Designing a minibinder against an HNH domain-containing protein

This site on an HNH domain-containing protein poses a mixed chemical problem. A helix carries hydrophobic side chains among lysines and an arginine, while a neighbouring loop offers backbone groups for hydrogen bonding. A binder has to cover nonpolar surface while compensating the polar groups it takes out of water.

The target sequence: MTRKKTLINKIYKKKQDKKCYFCPCNDYDLLDVHRINEGSNGGKYTEFNTVVVCSLCHRKIHSGKIKVFRKYFSTKGWVLHYLDENNVEHFD

Our starting binder, 66 residues long: DNDTITFIFRLPNGVTLTITIDKDRVQITIVDEKENEEFFFFYFNAEEAEEDLEDIIELALELASQ

The two are predicted to dock like this:
């Protein structure tokens, strides 16, 4: 892993308490820093565009089982807008 | 009306590190023009920003060394 990627992982994983957003997984080596807008579409490594997810949940996002729309800052802190596997809408 | 403090650090190879402090809120950006990359970190209090600052600076310096 490059030093750049090591630092990106360290910063963002710490900001999310080294845990997956969607499940209890806290194995650091199984966590990915996912860009909500993909890099191929111009998505940047901003706090607005990143969420830390485990490998299983990351596959669920790519398969469409979990649909992540956007992340925004509110009066209550950061909020992720998504549909879970059961198509239940979340703002949490 | 409250003072906003902005620090801008122009680093080699088209990398700019910007730290903006408004009351207790801290915003840190790294723009890497050569790779067309941007990093944005937002903190609700300066204490949390201080915990990450060394790693953010190291990231900016790593980008500037490429």
């Amino acid at each position: 892993m490059t030093r750049k990627k090591t630092l990106i992982n360290k910063i963002y994983k710490k900001k999310q308490d080294k845990k997956c957003y969607f499940c209890p997984c806290n194995d650091y080596d199984l966590l990915d820093v996912h860009r909500i807008n993909e890099g191929s579409n111009g998505g940047k490594y901003t706090e607005f565009n990143t969420v830390v997810v485990c490998s299983l949940c990351h596959r669920k996002i790519h398969s469409g089982k979990i649909k992540v729309f956007r992340k925004y800052f509110s009066t209550k802190g950061w909020v992720l807008h998504y549909l879970d596997e059961n198509n239940v809408e979340h703002f949490d | 009306d409250n003072d906003t403090i902005t620090f801008i650090f122009r680093l080699p190879n088209g990398v700019t590190l910007t730290i903006t402090i408004d009351k207790d809120r801290v915003q840190i950006t790294i723009v890497d023009e050569k790779e067309n990359e941007e990093f944005f970190f937002f903190y609700f209090n300066a204490e949390e920003a201080e915990e990450d600052l060394e790693d953010i600076i190291e990231l900016a310096l790593e980008l500037a060394s490429q």

The binder meets the site mainly through its fourth strand and first helix. All structures and effects on binding here are computed, not measured, and reflect how a model judges the interface. Each trial modifies the working design, meaning the best so far, and is compared with it.

1. We begin in the fourth strand with F39->N, which is expected to give a much weaker binder. The phenylalanine lies against target I8 and Y45, and with asparagine the binder cannot be placed reliably. A small polar amide probably cannot replace that hydrophobic contact, so we keep F39.

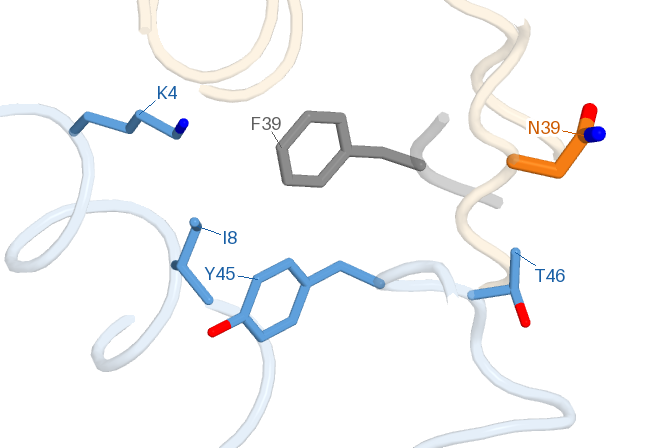
F39->N is overlaid on the earlier pose, with the old side chain gray, the new one orange, and target K4, I8, Y45 and T46 blue. Throughout, dashed lines are the polar contacts of just the one model drawn; a bond that most other predictions lack is treated as absent in the text.

2. N36->D + F42->T, in the same strand, is expected to be a stronger binder and becomes the working design. D36 retains the backbone hydrogen bond to target K44 and adds a salt bridge to it. T42 gives up contact with target F73, but keeps its backbone bonds to target K15 and E47 and adds a side-chain bond to E47. Binder E37 also pairs with target R35. Either substitution could be responsible.

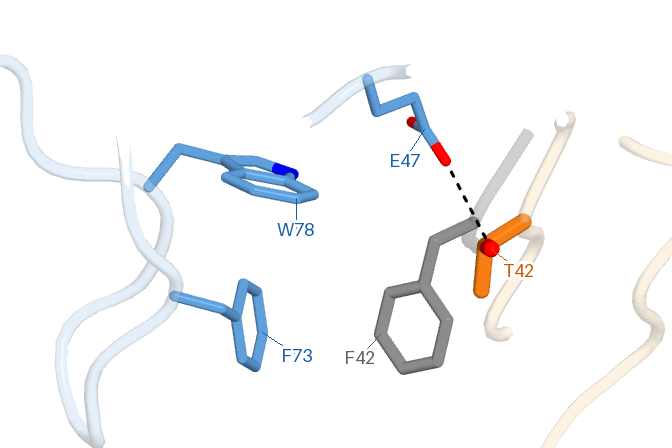
F42->T is shown with target E47, F73 and W78.

3. In the helix, E58->I is expected to make a weaker binder. Isoleucine still touches target L7 but cannot form the glutamate's salt bridge with target R3, and binder E62 loses contact with target K4. The charge seems useful here, and E58 stays.

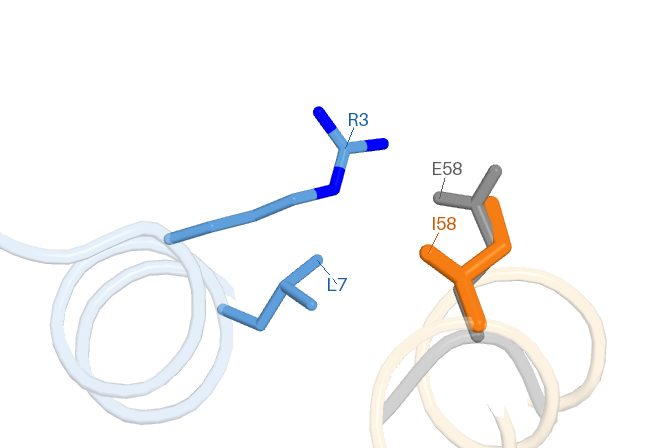
E58->I is shown beside target R3 and L7.

4. From E38->R + I56->V + E62->P we expect a much weaker binder, and no reliable pose emerges. Beforehand, strand residue E38 rests against target K44, while in the helix I56 grazes target I11 and E62 meets target R3 and K4. Arginine may repel the lysine, and proline may disrupt the helix, but we cannot apportion the blame. All are dropped.

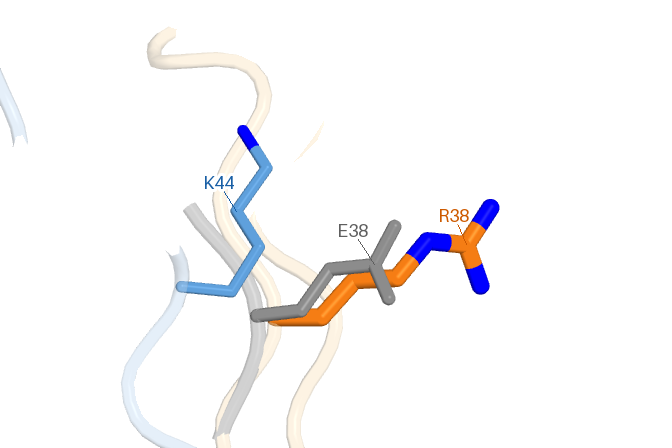
E38->R is overlaid on the earlier pose near target K44.

5. E62->M alone is expected to yield a weaker binder, so we discard it. Methionine still lies against target R3 and K4, but offers them no negative charge, a plausible cost. Other contacts shift too, including binder L59 parting from target I8.

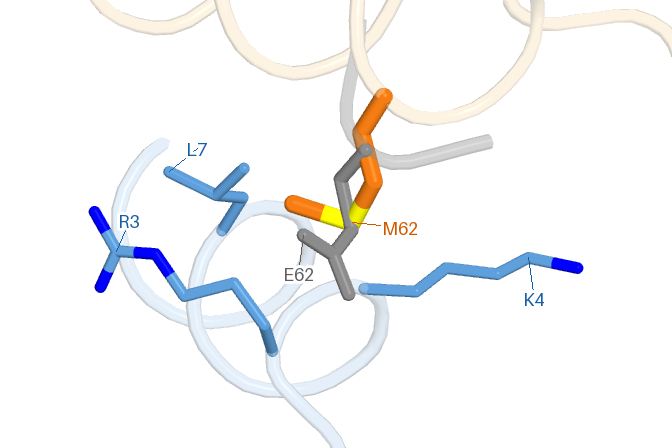
E62->M is shown with target R3, K4 and L7.

6. Back in the fourth strand, F40->S is expected to be a stronger binder, and we carry it forward. Serine preserves the backbone bonds to target Y12 and Y45 and the contact with target T46, while its hydroxyl reaches the backbone of target E47. Binder E38 now touches T46 too, and binder E37 switches from target R35 to K4. A small hydrogen-bonding group apparently suits this spot better than a ring.

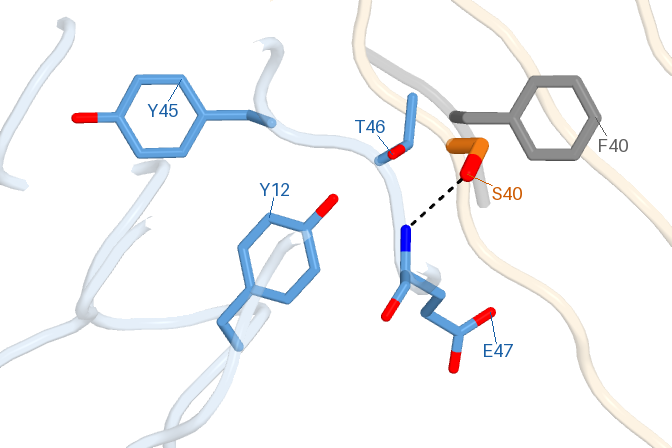
F40->S is shown among target Y12, Y45, T46 and E47.

7. With E48->A + E54->K, we expect about as strong a binder as before. Neither helix position has a lasting contact with the target, before or after, which may explain why the charge change is tolerated. The working design stands.

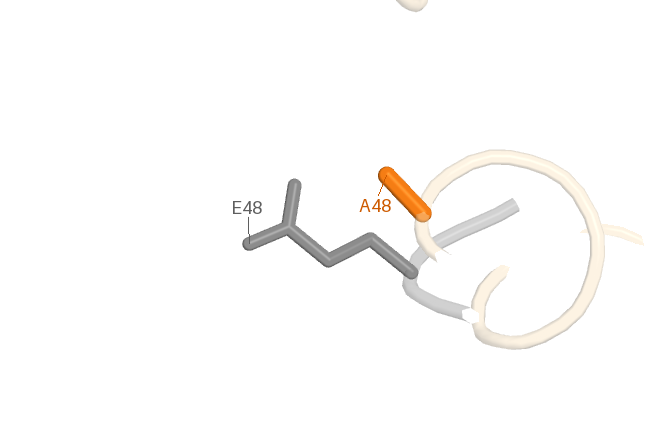
E48->A is shown, with no target residue close enough to draw.

8. V31->I + E48->A is expected to leave binding essentially unchanged. Position 31, in the third strand, stays out of the interface just as position 48 does. Neither substitution is kept.

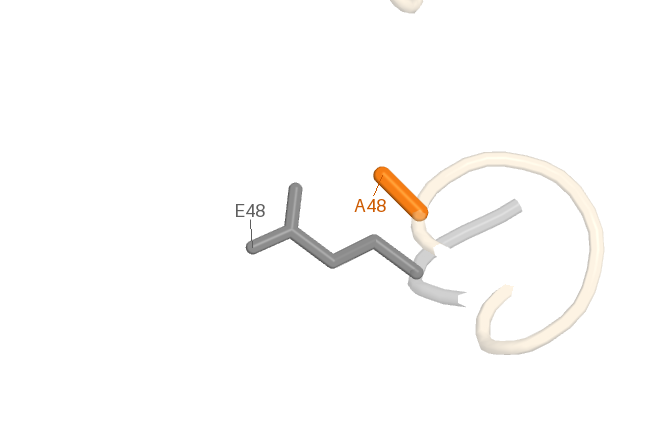
E48->A appears without any nearby target residue.

9. E35->N + A46->V + E50->M is expected to be a comparable binder and is not adopted. These loop and helix positions make no persistent target contact in either design. Elsewhere, backbone bonds form to target E47 and K14, while binder T42 loses its side-chain bond to E47.

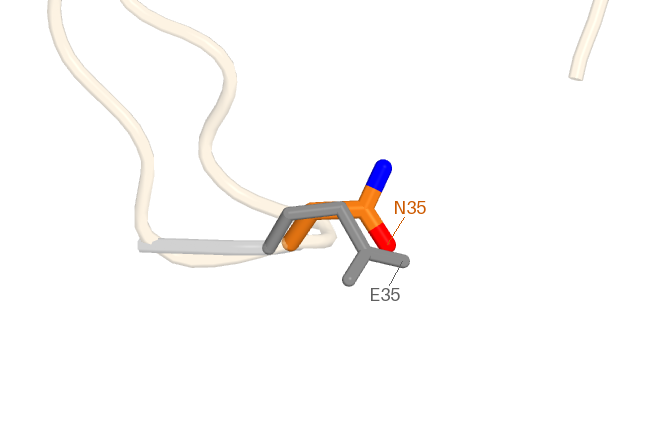
E35->N is shown, with no target residue in range.

10. For N2->P + Q27->S + F44->K, the expectation is a stronger binder, and all three enter the working design. Positions 2 and 27 lie away from the target. At binder loop position 44, ring contact with target F73 gives way to a hydrogen bond to the backbone of target K76, and binder R25 and T42 now touch F73. Binder S40 shifts its backbone pairing from target Y45 to E47, and binder E51 loses its salt bridge with target K14. The new lysine is a plausible contributor, but it is never tested alone.

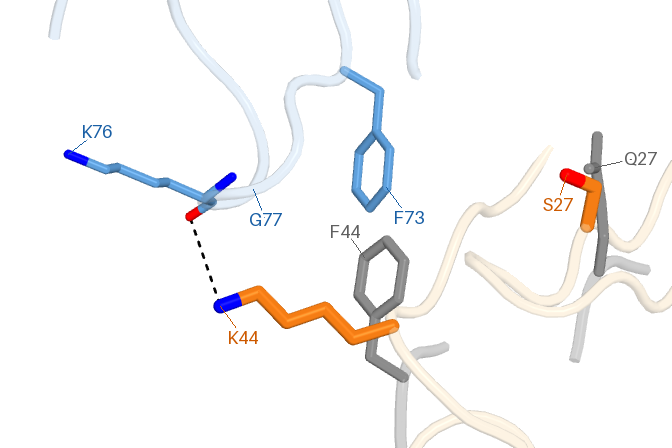
F44->K + Q27->S is shown with target F73, K76 and G77.

11. E38->K + D55->E + E58->F is expected to be a weaker binder and is set aside. K38 keeps the old contacts but puts positive charge beside target K44. E55 adds a salt bridge with target K14, whereas F58 loses the one with target R3 and only brushes target L7. That loss echoes trial 3, though the effects cannot be separated.

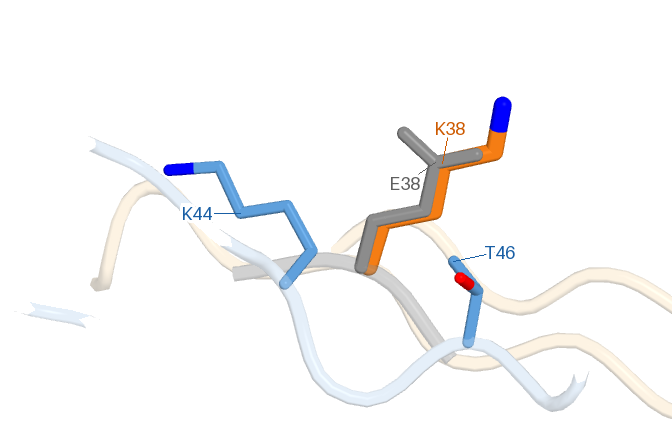
E38->K is shown next to target K44 and T46.

12. We expect a much weaker binder from D36->I + S40->G. Backbone bonding persists at both strand positions, but isoleucine forfeits the salt bridge with target K44, and glycine loses the contact with target T46 and the hydroxyl bond to target E47. Glycine may also loosen the strand. Either change could matter, and we retain D36 and S40.

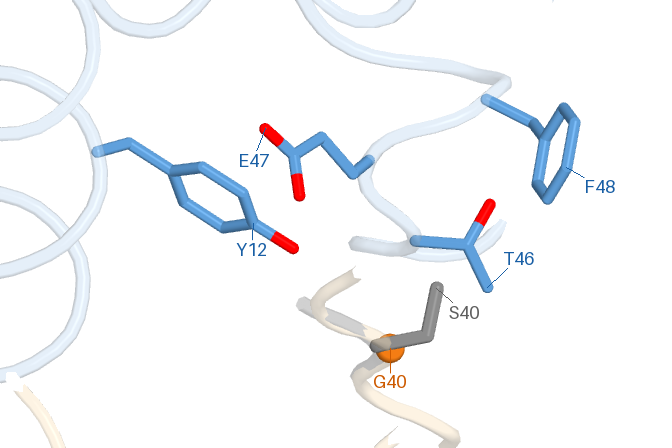
S40->G is shown with target Y12, T46, E47 and F48.

13. E38->Y is expected to produce a much weaker binder and is rejected. Tyrosine still touches target K44 and T46, but the backbone pairing with target Y45 disappears. The ring may disturb the strand's alignment, besides removing a negative charge near a lysine.

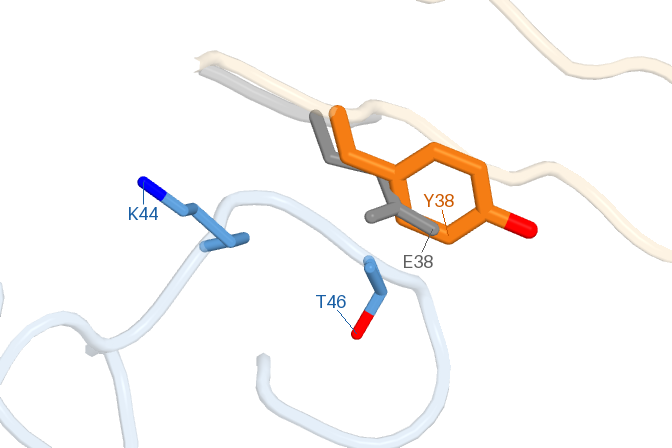
E38->Y is shown beside target K44 and T46.

14. At the same position, E38->H is also expected to be a much weaker binder. Histidine keeps contact with target K44 but loses both target T46 and the backbone bond to Y45. Glutamate stays, its flexibility and charge apparently fitting better than either ring.

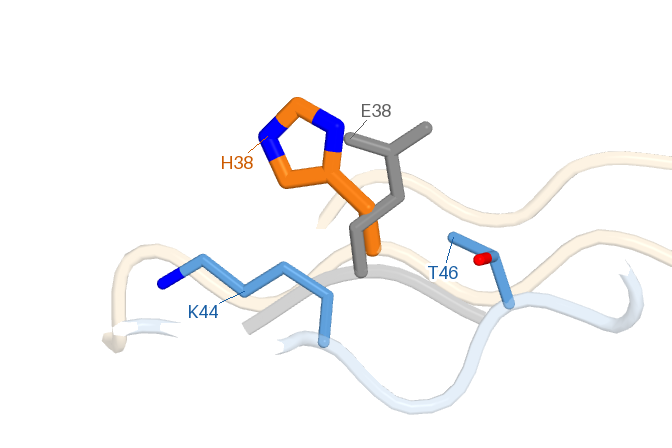
E38->H is shown against target K44 and T46.

15. In the third strand, R25->Y is expected to give a binder of similar strength. Arginine rests on target F73, whereas tyrosine hardly reaches it, suggesting that this contact contributes little. We keep R25.

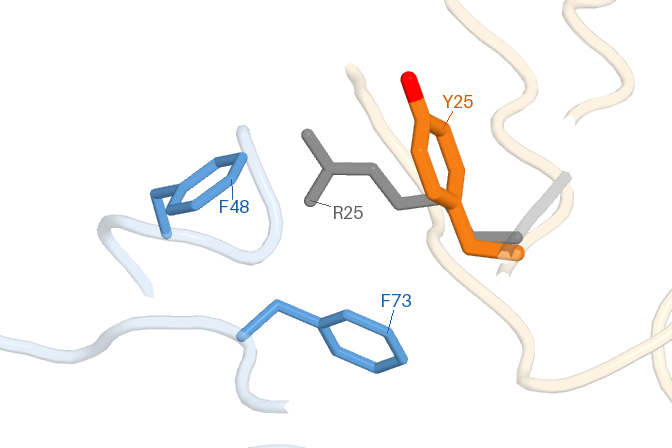
R25->Y is shown near target F48 and F73.

16. With E37->H, in the fourth strand, a weaker binder is expected. The salt bridge to target K4 goes, leaving only a glancing contact with target R35. A largely neutral histidine is probably a poor partner for these basic residues, so E37 remains.

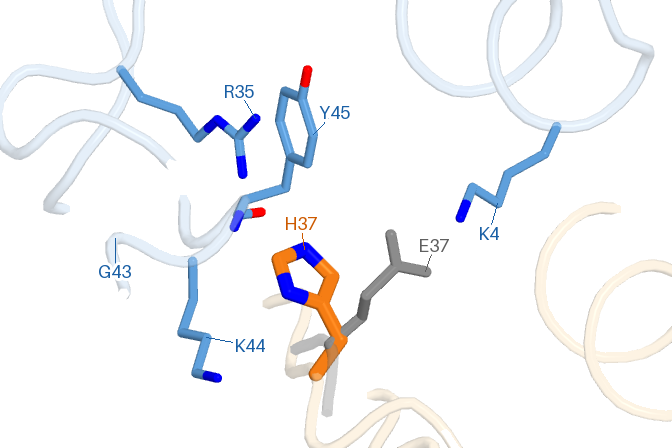
E37->H is shown with target K4, R35, K44 and Y45.

17. L59->Q, in the helix, is expected to be a stronger binder and becomes the working design. Leucine touches target K4, L7 and I8. Glutamine stays against L7 and I8 and hydrogen-bonds to the backbone of K4, apparently adding a polar anchor while preserving nonpolar contact. Among other shifts, binder E35 pairs with target K4, binder E37 moves to target R35, and binder R25 bonds to the backbone of target F73.

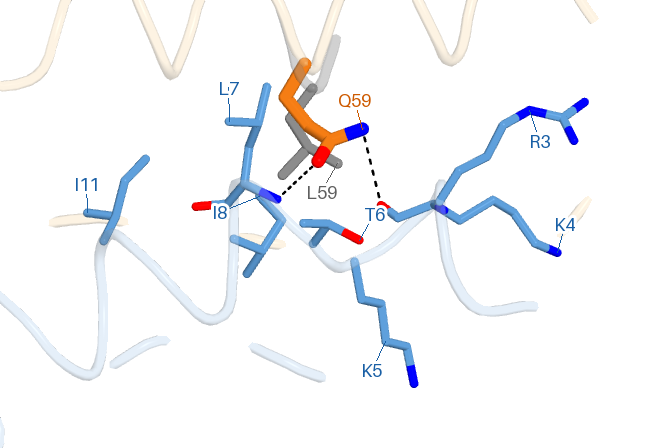
L59->Q is shown along target residues including K4, L7 and I8.

18. D52->E + Q66->N is expected to make a much weaker binder, and we drop both. In the helix, E52 keeps the salt bridge with target K14 but leaves target I11, and binder E51 loses its own bridge to K14. The shorter terminal N66 scarcely reaches target K4. Side-chain length may matter at either position.

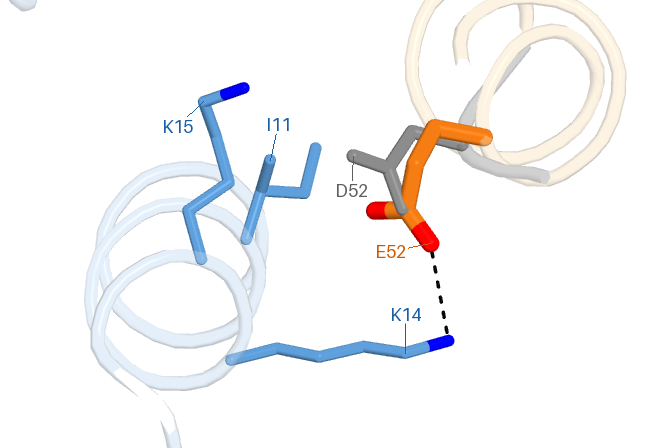
D52->E is shown with target I11, K14 and K15.

19. From T42->R, in the fourth strand, we expect a much weaker binder, so threonine stays. Arginine retains the backbone bonds to target K15 and E47 and the contacts with target F73 and W78, so local contacts do not explain the drop. Farther off, binder R25 loses its bond to F73, and binder E37 its links to target R35 and Y45, perhaps reflecting a shifted fit.

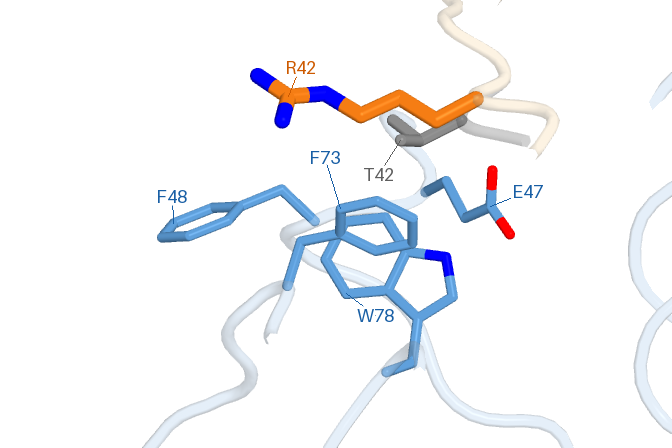
T42->R is shown among target E47, F48, F73 and W78.

The best design overall comes from trial 17 and is expected to be a much stronger binder than the start. It carries N2->P + Q27->S + N36->D + F40->S + F42->T + F44->K + L59->Q.

Its sequence: DPDTITFIFRLPNGVTLTITIDKDRVSITIVDEKEDEEFSFTYKNAEEAEEDLEDIIEQALELASQ

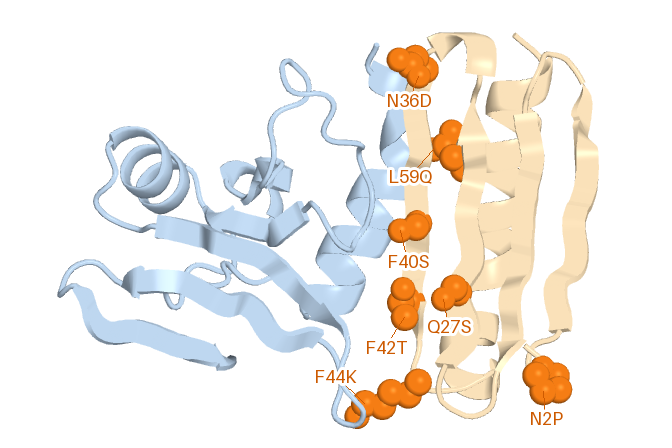
The final complex has the target pale blue, the binder pale orange, and side chains that differ from the start as orange spheres.

So what does this target want? The predictions favor a binder strand, positions 36 to 42, whose backbone bonds to target K44, Y45 and E47. Binder F39 and the untested F41 cover hydrophobic surface around target I8, and serine suits position 40. Aspartate at 36, threonine at 42 and lysine at 44 are favored too, though each arrives alongside other substitutions.

Acidic side chains at binder positions 37, 38, 58 and 62 complement the target's positive charge, as D52 and D55 appear to, while glutamine at 59 combines packing with a bond to the target backbone. The predictions argue against asparagine at 39, rings at 38, arginine at 42, and stripping away the acids that face the target's lysines and arginines.